Scientist: The target is a HIT domain-containing protein from Alteromonadaceae: MFSLHPQLAKDSTFVCDLELCQLRLINDASYPWCILVPKKEGTVEVTDLTAKEYHQLQLESLQLTRVMQTLFTPKKMNIASLGNMVPQLHVHHIARYESDPAWPRPVWGQASMTVYEEHALKECVSALKSACYSRSFNTSFTRW

The starting antibody Fv, numbered sequentially along each chain, is: VH: EVQLVESGGGLVQPGGSLRLSCAASGFTFNIFSLHWVRQAPGKGLEWVGLINHKPPRTIYDPKFQDRATISADNSKNTAYLQMNSLRAEDTAVYYCARLTITPSIYWGQGTLVTVSS VL: DIQMTQSPSSLSASVGDRVTITCRASRDLFNFLNWYQQKPGKAPKVLIYYANNLAEGVPSRFSGSGSGTDYTLTISSLQPEDFATYYCLQYESSPYTFGQGTKVEIK

A model of the two together, with the target as the first chain:
């Protein structure tokens, strides 16, 4: 049975379930920042996924990246996995701007988070959720 | 609930300038892009550009980039479109909108700009 | 720039008819396409967002379909209040581009 790591649950807000992954929004308003967490028990490295599951992860990551580019109009997207502190496999998708607090460095190592205002959090989750529940987001992609 | 109200339209001479305002209420202005769209009389819709307010970022249709500036004052929850070097073909109703994939898609009622001698 | 070709430019139909309007893009939109309705003298209003999601408060006779470069708005049973001009919008890449519009007239 899939169980989300307690630290990921603490640091993020649930957005939606996709075919393979759970989509979550990180609780730091400084950056539009999402994670995809494959809903497969015991997954700590990408090599714990089958080839079909890894392909599905990439499809979901690609579509999430497009959604975030449209919603947040970033200068760049950063996509990464870092599992030293939280071993459960999760893939970060971070919208970056020349004016963000960490530019041009990766966001890791920042000492503090900016708390979302309640209205801002709800609107962000709602917009992401609208794109996630589209049939197009969850449709198997046969041409790739 | 959510409301977008454009203002600042009117009659302007060719070669003149105009600043349009879009006052927003009922939503968090900072997270999603606000767009300017125009419609010449009897014609279709034309996208002018967008602003994301936090962090600030603007994107324009290249046709307008040299003479249009989109800005915002977050303390007033208001966005602006500055147009310079106006021509007769800039005569249009100008809308502001939350336009794209959010379930909170709204258009203002528009403000008419007439460019005529 | 993504070119949007909307067809037909106008049509006449009777109340109760099934109406289809298409937009074709010069490249894949990845479903970043909306449909808007505009009545004379009014601002546009959203019908369909992200290719196939019905906007809140829009009657279920409206639906969106398609993928890739070809997208369709369908009105399953045309009503007198559906007399309007319809536009698609692509927002996959800037500049965002509208179709040229389809005017729907009731016979």
């Amino acid at each position: 049975m899939f169980s989300l790591h307690p630290q990921l649950a603490k640091d993020s807000t649930f957005v939606c379930d996709l075919e393979l992954c759970q989509l979550r929004l990180i609780n730091d308003a400084s950056y539009p920042w999402c994670i995809l967490v494959p809903k497969k028990e015991g997954t700590v490295e990408v090599t714990d996924l089958t080839a079909k599951e890894y392909h599905q992860l990439q499809l979901e990551s690609l579509q999430l990246t497009r959604v975030m580019q449209t919603l947040f109009t970033p200068k760049k997207m950063n996509i990464a996995s870092l599992g030293n502190m939280v071993p459960q496999l999760h893939v970060h998708h971070i919208a970056r701007y020349e004016s963000d607090p960490a530019w041009p460095r990766p966001v890791w190592g920042q000492a503090s988070m900016t708390v979302y205002e309640e209205h801002a959090l709800k609107e962000c989750v709602s917009a992401l959720k609208s794109a996630c529940y589209s049939r197009s987001f969850n449709t198997s992609f046969t041409r790739w | 609930e959510v409301q977008l109200v454009e203002s600042g339209g009117g009659l302007v001479q060719p070669g003149g300038s105009l600043r349009l305002s879009c006052a927003a209420s009922g939503f968090t202005f900072n997270i999603f892009s606000l767009h300017w769209v125009r419609q010449a009389p009897g014609k279709g819709l034309e996208w002018v550009g967008l602003i994301n307010h936090k962090p600030p970022r603007t994107i324009y249709d290249p046709k307008f980039q040299d003479r249009a500036t989109i800005s915002a004052d977050n303390s007033k929850n208001t966005a602006y479109l500055q147009m310079n070097s106006l021509r007769a073909e800039d005569t249009a109703v100008y809308y502001c909108a939350r336009l794209t994939i959010t379930p909170s898609i709204y258009w203002g009622q528009g403000t008419l700009v007439t460019v005529s001698s | 720039d993504i070119q949007m070709t909307q067809s037909p430019s106008s049509l006449s139909a009777s109340v109760g008819d099934r109406v289809t309007i298409t937009c074709r893009a010069s490249r894949d939109l990845f479903n970043f396409l909306n449909w808007y309705q505009q009545k004379p003298g009014k601002a546009p209003k959203v019908l369909i967002y992200y290719a196939n999601n019905l906007a809140e408060g829009v009657p279920s006779r409206f639906s969106g379909s398609g993928s890739g470069t070809d997208y369709t708005l369908t009105i399953s049973s045309l009503q007198p209040e559906d007399f309007a001009t319809y536009y698609c919008l692509q927002y996959e890449s800037s500049p965002y581009t509208f179709g040229q519009g389809t005017k729907v007239e009731i016979k």

Structures and outcomes alike come from computing and comparing models of the complex, not from measurement.

Judge the design with heavy P103F and light Y49P: does binding drop?

Colleague: Yes, predicted binding drops sharply. Heavy P103 in CDR-H3 and light Y49 in the framework both rest against target S130. With both replaced, no reliable complex emerges, and neither substitution can be blamed alone.

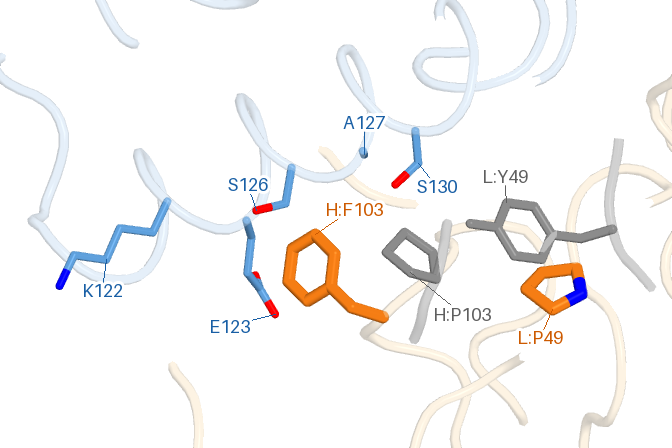
Heavy P103F and light Y49P near target S126, A127 and S130, with old side chains gray, new ones orange and target residues blue. In every panel, a dashed line is a polar contact in that particular model; the text goes by what most predictions agree on, which may be fewer bonds.

Scientist: Would you expect heavy N52M to help engage the target?

Colleague: No, it should greatly hinder engagement. This CDR-H2 asparagine hydrogen-bonds to target T73 and the F72 backbone. Methionine cannot replace those bonds, but the antibody's placement becomes too uncertain to establish the cause.

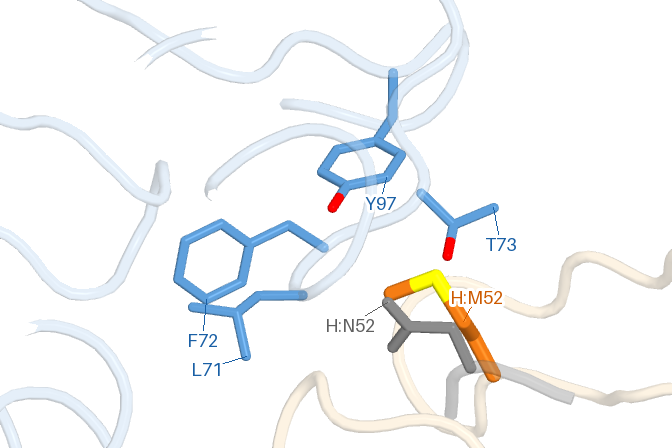
Heavy N52M beside target F72, T73 and Y97.

Scientist: Tell me if heavy R57Y with light Y49Q compromises binding.

Colleague: Yes, modelled binding is compromised. Heavy R57 in CDR-H2 lies against target T73 and P74 and hydrogen-bonds to the T73 backbone, whereas tyrosine only grazes T73. Light Q49 also loses the contact with target S130, so either loss could matter.

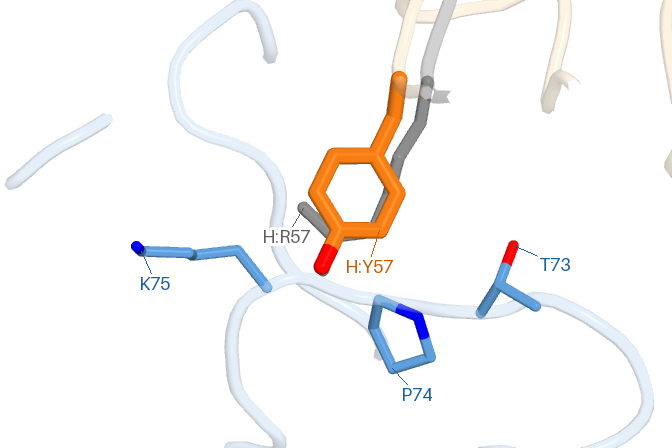
Heavy R57Y beside target T73, P74 and K75.

Scientist: I'm deciding whether to order heavy I31M with heavy N52W. Is it better or worse than the running best?

Colleague: Far worse, by prediction. Heavy I31 in CDR-H1 normally touches target F72 and A120, while heavy N52 bonds to F72 and T73. Tryptophan might crowd that spot, but there is no trustworthy arrangement to check.

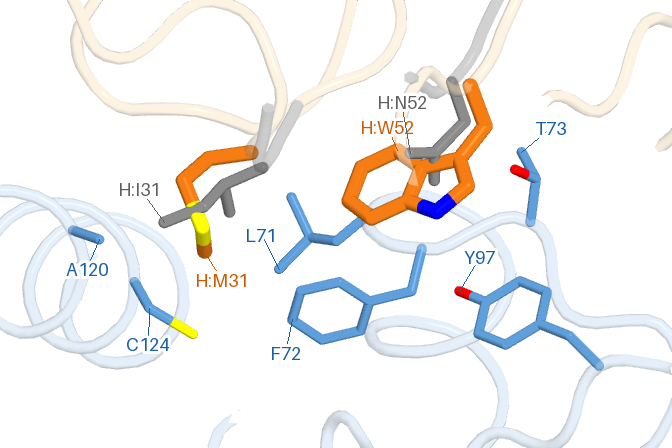
Heavy N52W and I31M near target F72, T73 and A120.

Scientist: Judge light N31L: does binding drop?

Colleague: No, predicted binding holds steady. This CDR-L1 position loses its hydrogen bond to target S136 but stays against it, and heavy P103 gains contact with target S126 and A127. The bond seems dispensable or compensated. The starting design remains the running best.

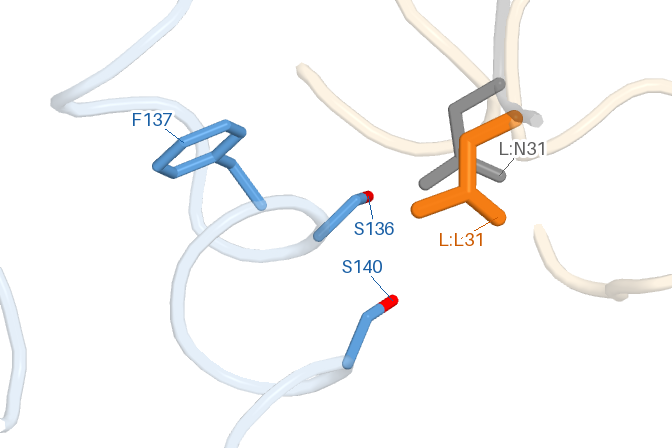
Light N31L near target S136, F137 and S140.

Scientist: Would you expect light F30I with light Y50R to help?

Colleague: No, it should hinder engagement severely. Light F30 in CDR-L1 leans on target R66. Light Y50 in CDR-L2 hydrogen-bonds to target Q63 and covers A131 and S134. Losing either ring might cost packing, though the new contacts cannot be modelled reliably.

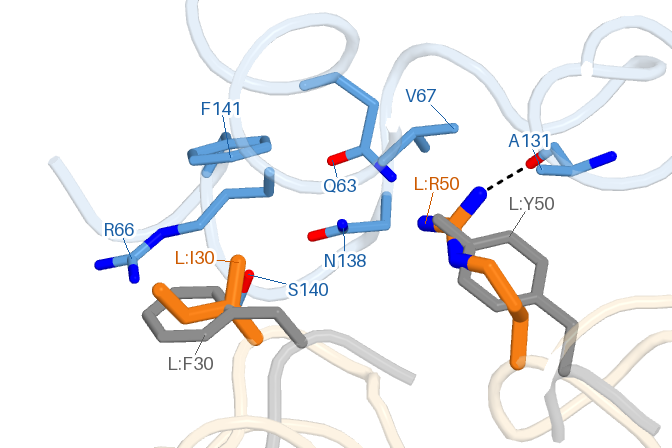
Light Y50R and F30I near target Q63, R66 and A131.

Scientist: Tell me if heavy P56R with light N31K compromises binding.

Colleague: No, predicted binding is intact, though no better. Heavy P56 in CDR-H2 only brushes target S99, and arginine finds no lasting partner. Light K31 behaves like the leucine, touching target S136 without the hydrogen bond.

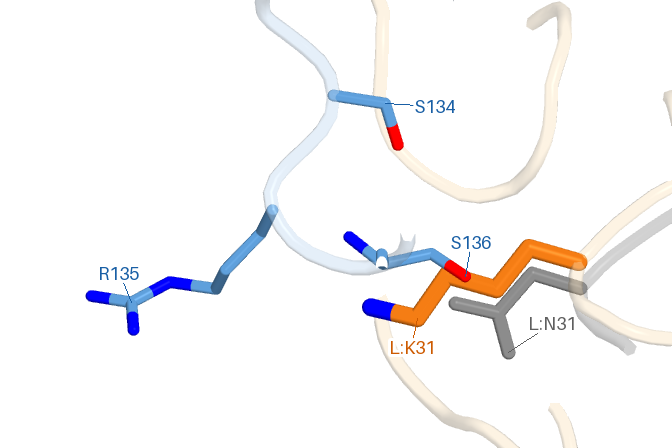
Light N31K beside target S134, R135 and S136.

Scientist: Is light Y91H better or worse than the running best?

Colleague: Much worse; computed binding falls steeply. This CDR-L3 tyrosine sits against target T70. Histidine is smaller and more polar, which may suit that spot poorly, but no dependable complex is available to confirm it.

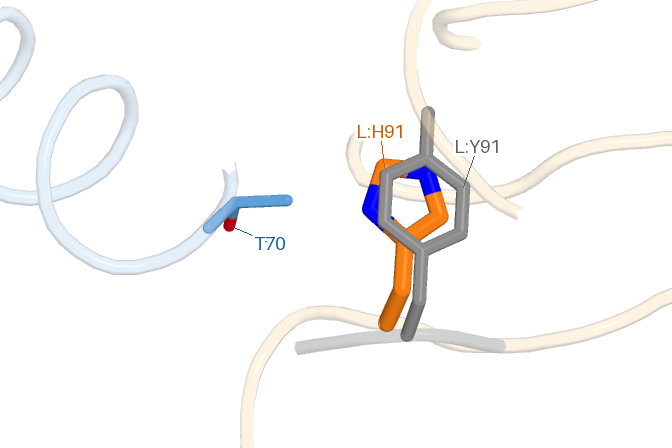
Light Y91H beside target T70.

Scientist: Judge heavy P55M with heavy P56R: does binding drop?

Colleague: No, predicted binding climbs, making this the running best. In CDR-H2, heavy P55 touches only target Y97. Methionine keeps that, reaches target P32, and hydrogen-bonds through its backbone to S99, while heavy R56 settles against S99 too. Heavy N52 loses its bond to target T73. Removing prolines frees the backbone, which may let the loop fit more closely. Since heavy P56R brings no gain in its earlier pairing, methionine or the combination probably matters.

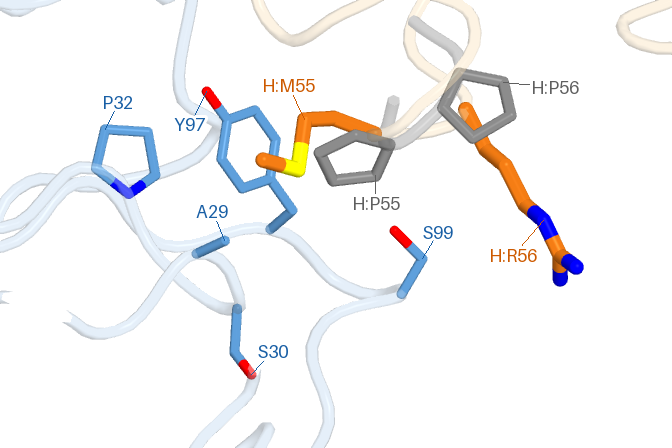
Heavy P55M and P56R near target P32, Y97 and S99.

Scientist: Would you expect heavy F32L with heavy S33P to help?

Colleague: Yes, it should help, and both carry forward. In the running best, heavy F32 in CDR-H1 contacts target F72, E123, C124 and A127; leucine covers L71, F72 and E123. Heavy S33 skims target T73, and proline skims L71 as well. Proline may steady the loop, but the contacts alone don't explain the gain.

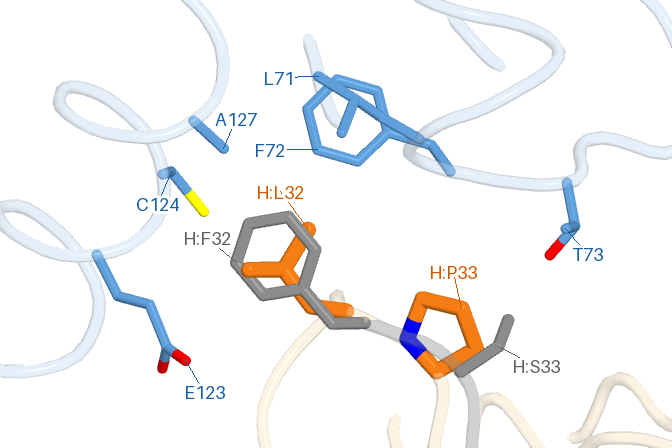
Heavy F32L and S33P near target L71, F72, T73 and E123.

Scientist: Tell me if light F30Y compromises binding.

Colleague: No, modelled binding is unchanged, so the running best stays. Either ring lies against target R66, and the added hydroxyl finds no partner.

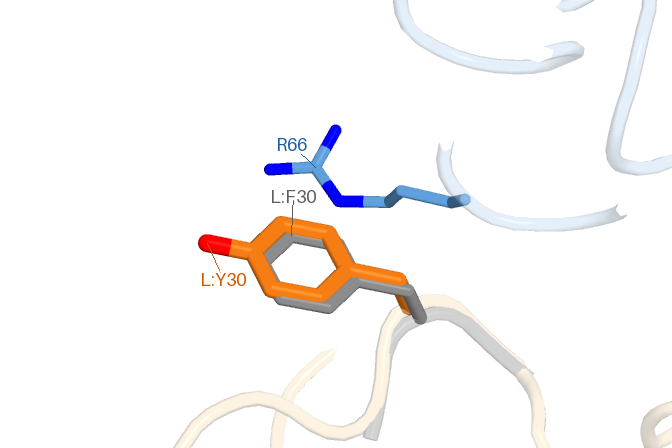
Light F30Y beside target R66.

Scientist: I'm considering ordering heavy M55Y. Does it bind better or worse?

Colleague: Better; predicted binding improves, and it becomes the running best. Tyrosine retains the contacts with target P32, Y97 and S99 and adds a hydrogen bond to the A29 backbone. A ring that packs while positioning a hydroxyl plausibly explains the gain, even as heavy I31 and light Y49 lose some contact.

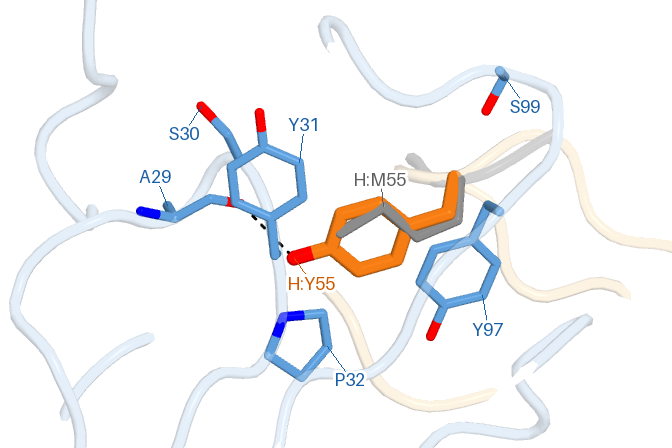
Heavy M55Y among target A29, P32, Y97 and S99.

Scientist: Judge heavy L50Y, Y55F and I101V together: does binding drop?

Colleague: Yes, it is predicted to drop. Heavy F55 keeps its packing but lacks the hydroxyl that bonds to target A29. Heavy Y50 in CDR-H2 touches target T73 as leucine does, and heavy position 101 in CDR-H3 shifts from target A131 to L71 and A127. The missing hydroxyl is a reasonable suspect, though it isn't isolated.

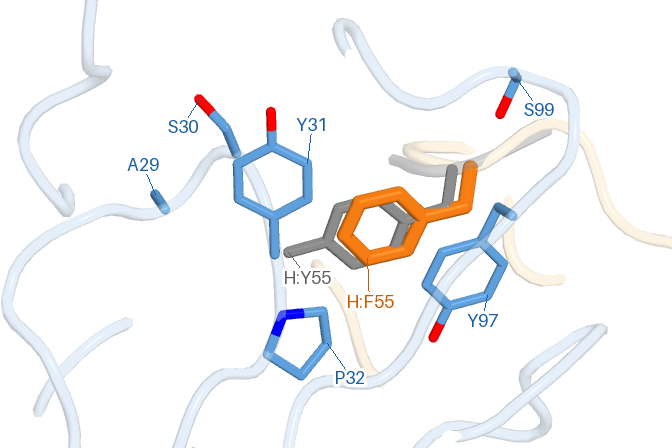
Heavy Y55F near target A29, P32 and Y97.

Scientist: Would you expect heavy N52L with light F30Y and light Y91L to help?

Colleague: Yes, it should help, and all three enter the running best. Heavy L52 trades a hydrogen bond to the target F72 backbone for packing against F72 and Y97, aromatic neighbours that suit leucine. Light L91 swaps packing on target T70 for a backbone hydrogen bond to it, and light Y30, neutral alone, stays on target R66. The credit can't be divided. Leucine's contrast with methionine at heavy 52 may reflect its shape or the altered loops around it.

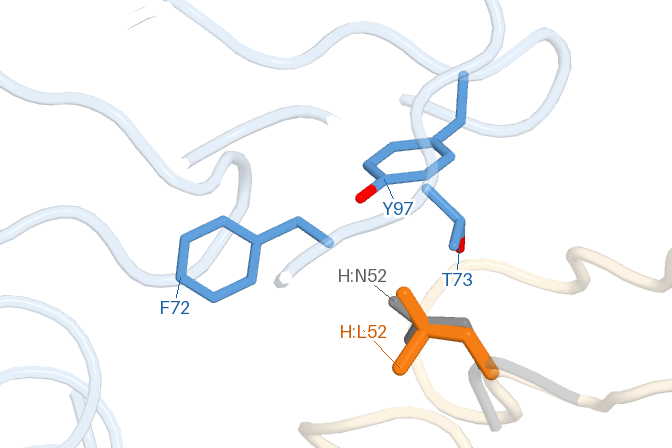
Heavy N52L beside target F72, T73 and Y97.

Scientist: Tell me if heavy T102S with light N31K and light N52S compromises binding.

Colleague: No, computed binding is about the same, and none is kept. In CDR-H3, heavy S102 retains target A127 but loses S130. Light K31 gives up hydrogen bonds to target S136 and T139, and light S52 in CDR-L2 gives up its bond to S136. New packing by heavy Y55, I101 and P103 may compensate.

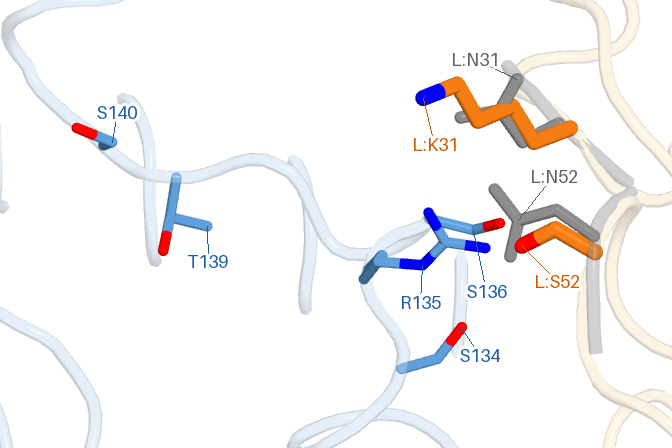
Light N31K and N52S near target R135, S136 and T139.

Scientist: Would heavy L52R with light Y50F bind better or worse than the running best?

Colleague: Neither; the prediction is about the same, so the running best stands. Heavy R52 loses target Y97 but still touches F72 and restores a hydrogen bond to its backbone. Light F50 loses the bond to target Q63 while keeping A131, S134, S136 and F137, suggesting that the ring matters more than the hydroxyl.

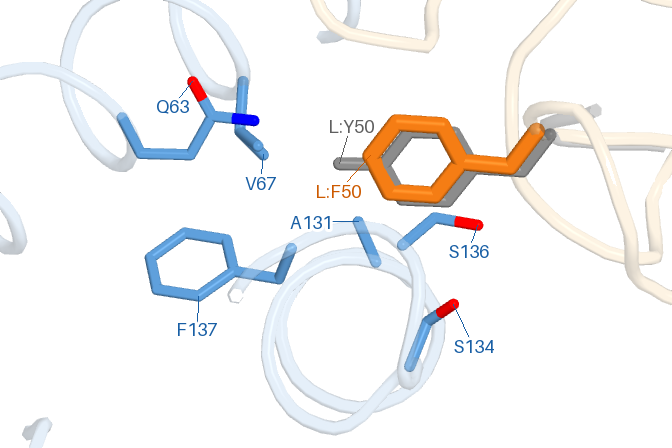
Light Y50F among target Q63, A131, S136 and F137.

Scientist: Judge heavy R56L and R57G with light Y50N: does binding drop?

Colleague: Yes, predicted binding drops sharply. Heavy L56 loses target S99. Heavy G57 loses arginine's hydrogen bonds to the target T73 and P74 backbone and its packing on K75 and Y97. Light N50 replaces the ring's broad contact with just a hydrogen bond to target S134. Stripping two separate patches probably explains the size of the loss.

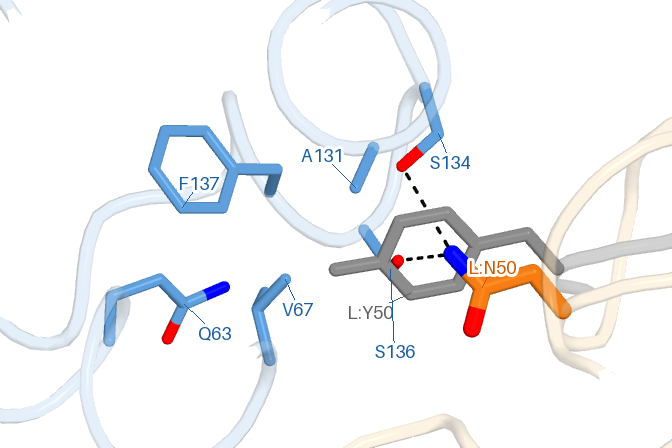
Light Y50N near target Q63, A131, S134 and S136.

Scientist: Which design is best overall?

Colleague: The one carrying heavy F32L, S33P, N52L, P55Y and P56R with light F30Y and Y91L. It is predicted to bind far better than the start, with a confidently modelled interface: VH: EVQLVESGGGLVQPGGSLRLSCAASGFTFNILPLHWVRQAPGKGLEWVGLILHKYRRTIYDPKFQDRATISADNSKNTAYLQMNSLRAEDTAVYYCARLTITPSIYWGQGTLVTVSS VL: DIQMTQSPSSLSASVGDRVTITCRASRDLYNFLNWYQQKPGKAPKVLIYYANNLAEGVPSRFSGSGSGTDYTLTISSLQPEDFATYYCLQLESSPYTFGQGTKVEIK

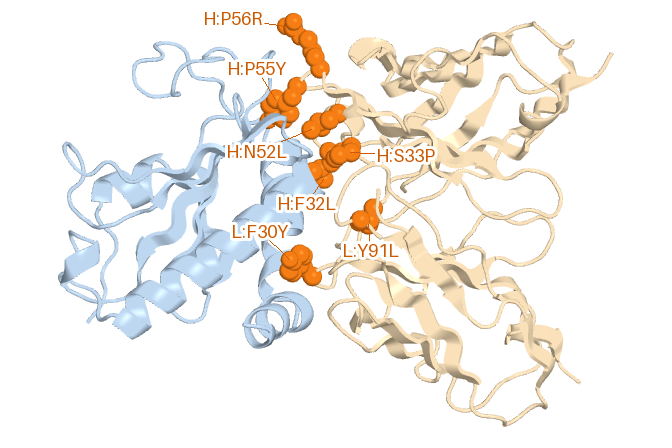
The whole final complex, with the target pale blue, the binder pale orange and side chains that differ from the start as orange spheres.

Scientist: What does this target want from a binder?

Colleague: The predictions favor a CDR-H2 that combines packing with backbone hydrogen bonds. That means tyrosine at heavy 55 for target A29, P32, Y97 and S99, arginine at heavy 56 against target S99, and arginine at heavy 57 along target T73 to K75. In that setting, leucine or arginine at heavy 52 suits target F72.

Along the target's helices, they favor heavy L32 against target F72 and E123, heavy R98 in a salt bridge with E123, and compact heavy I101 and T102 near target A127 to A131. The light chain supplies aromatic rings at 30 and 32 for target R66, another at 50 for target A131 to F137, and a backbone bond from light L91 to target T70. Light 31 tolerates varied side chains.

They disfavor heavy N52M and light Y91H, at least in the starting design. Combined substitutions also argue, less directly, against pairing heavy P103F with light Y49P, removing the heavy Y55 hydroxyl, replacing heavy R57, or losing the ring at light 50.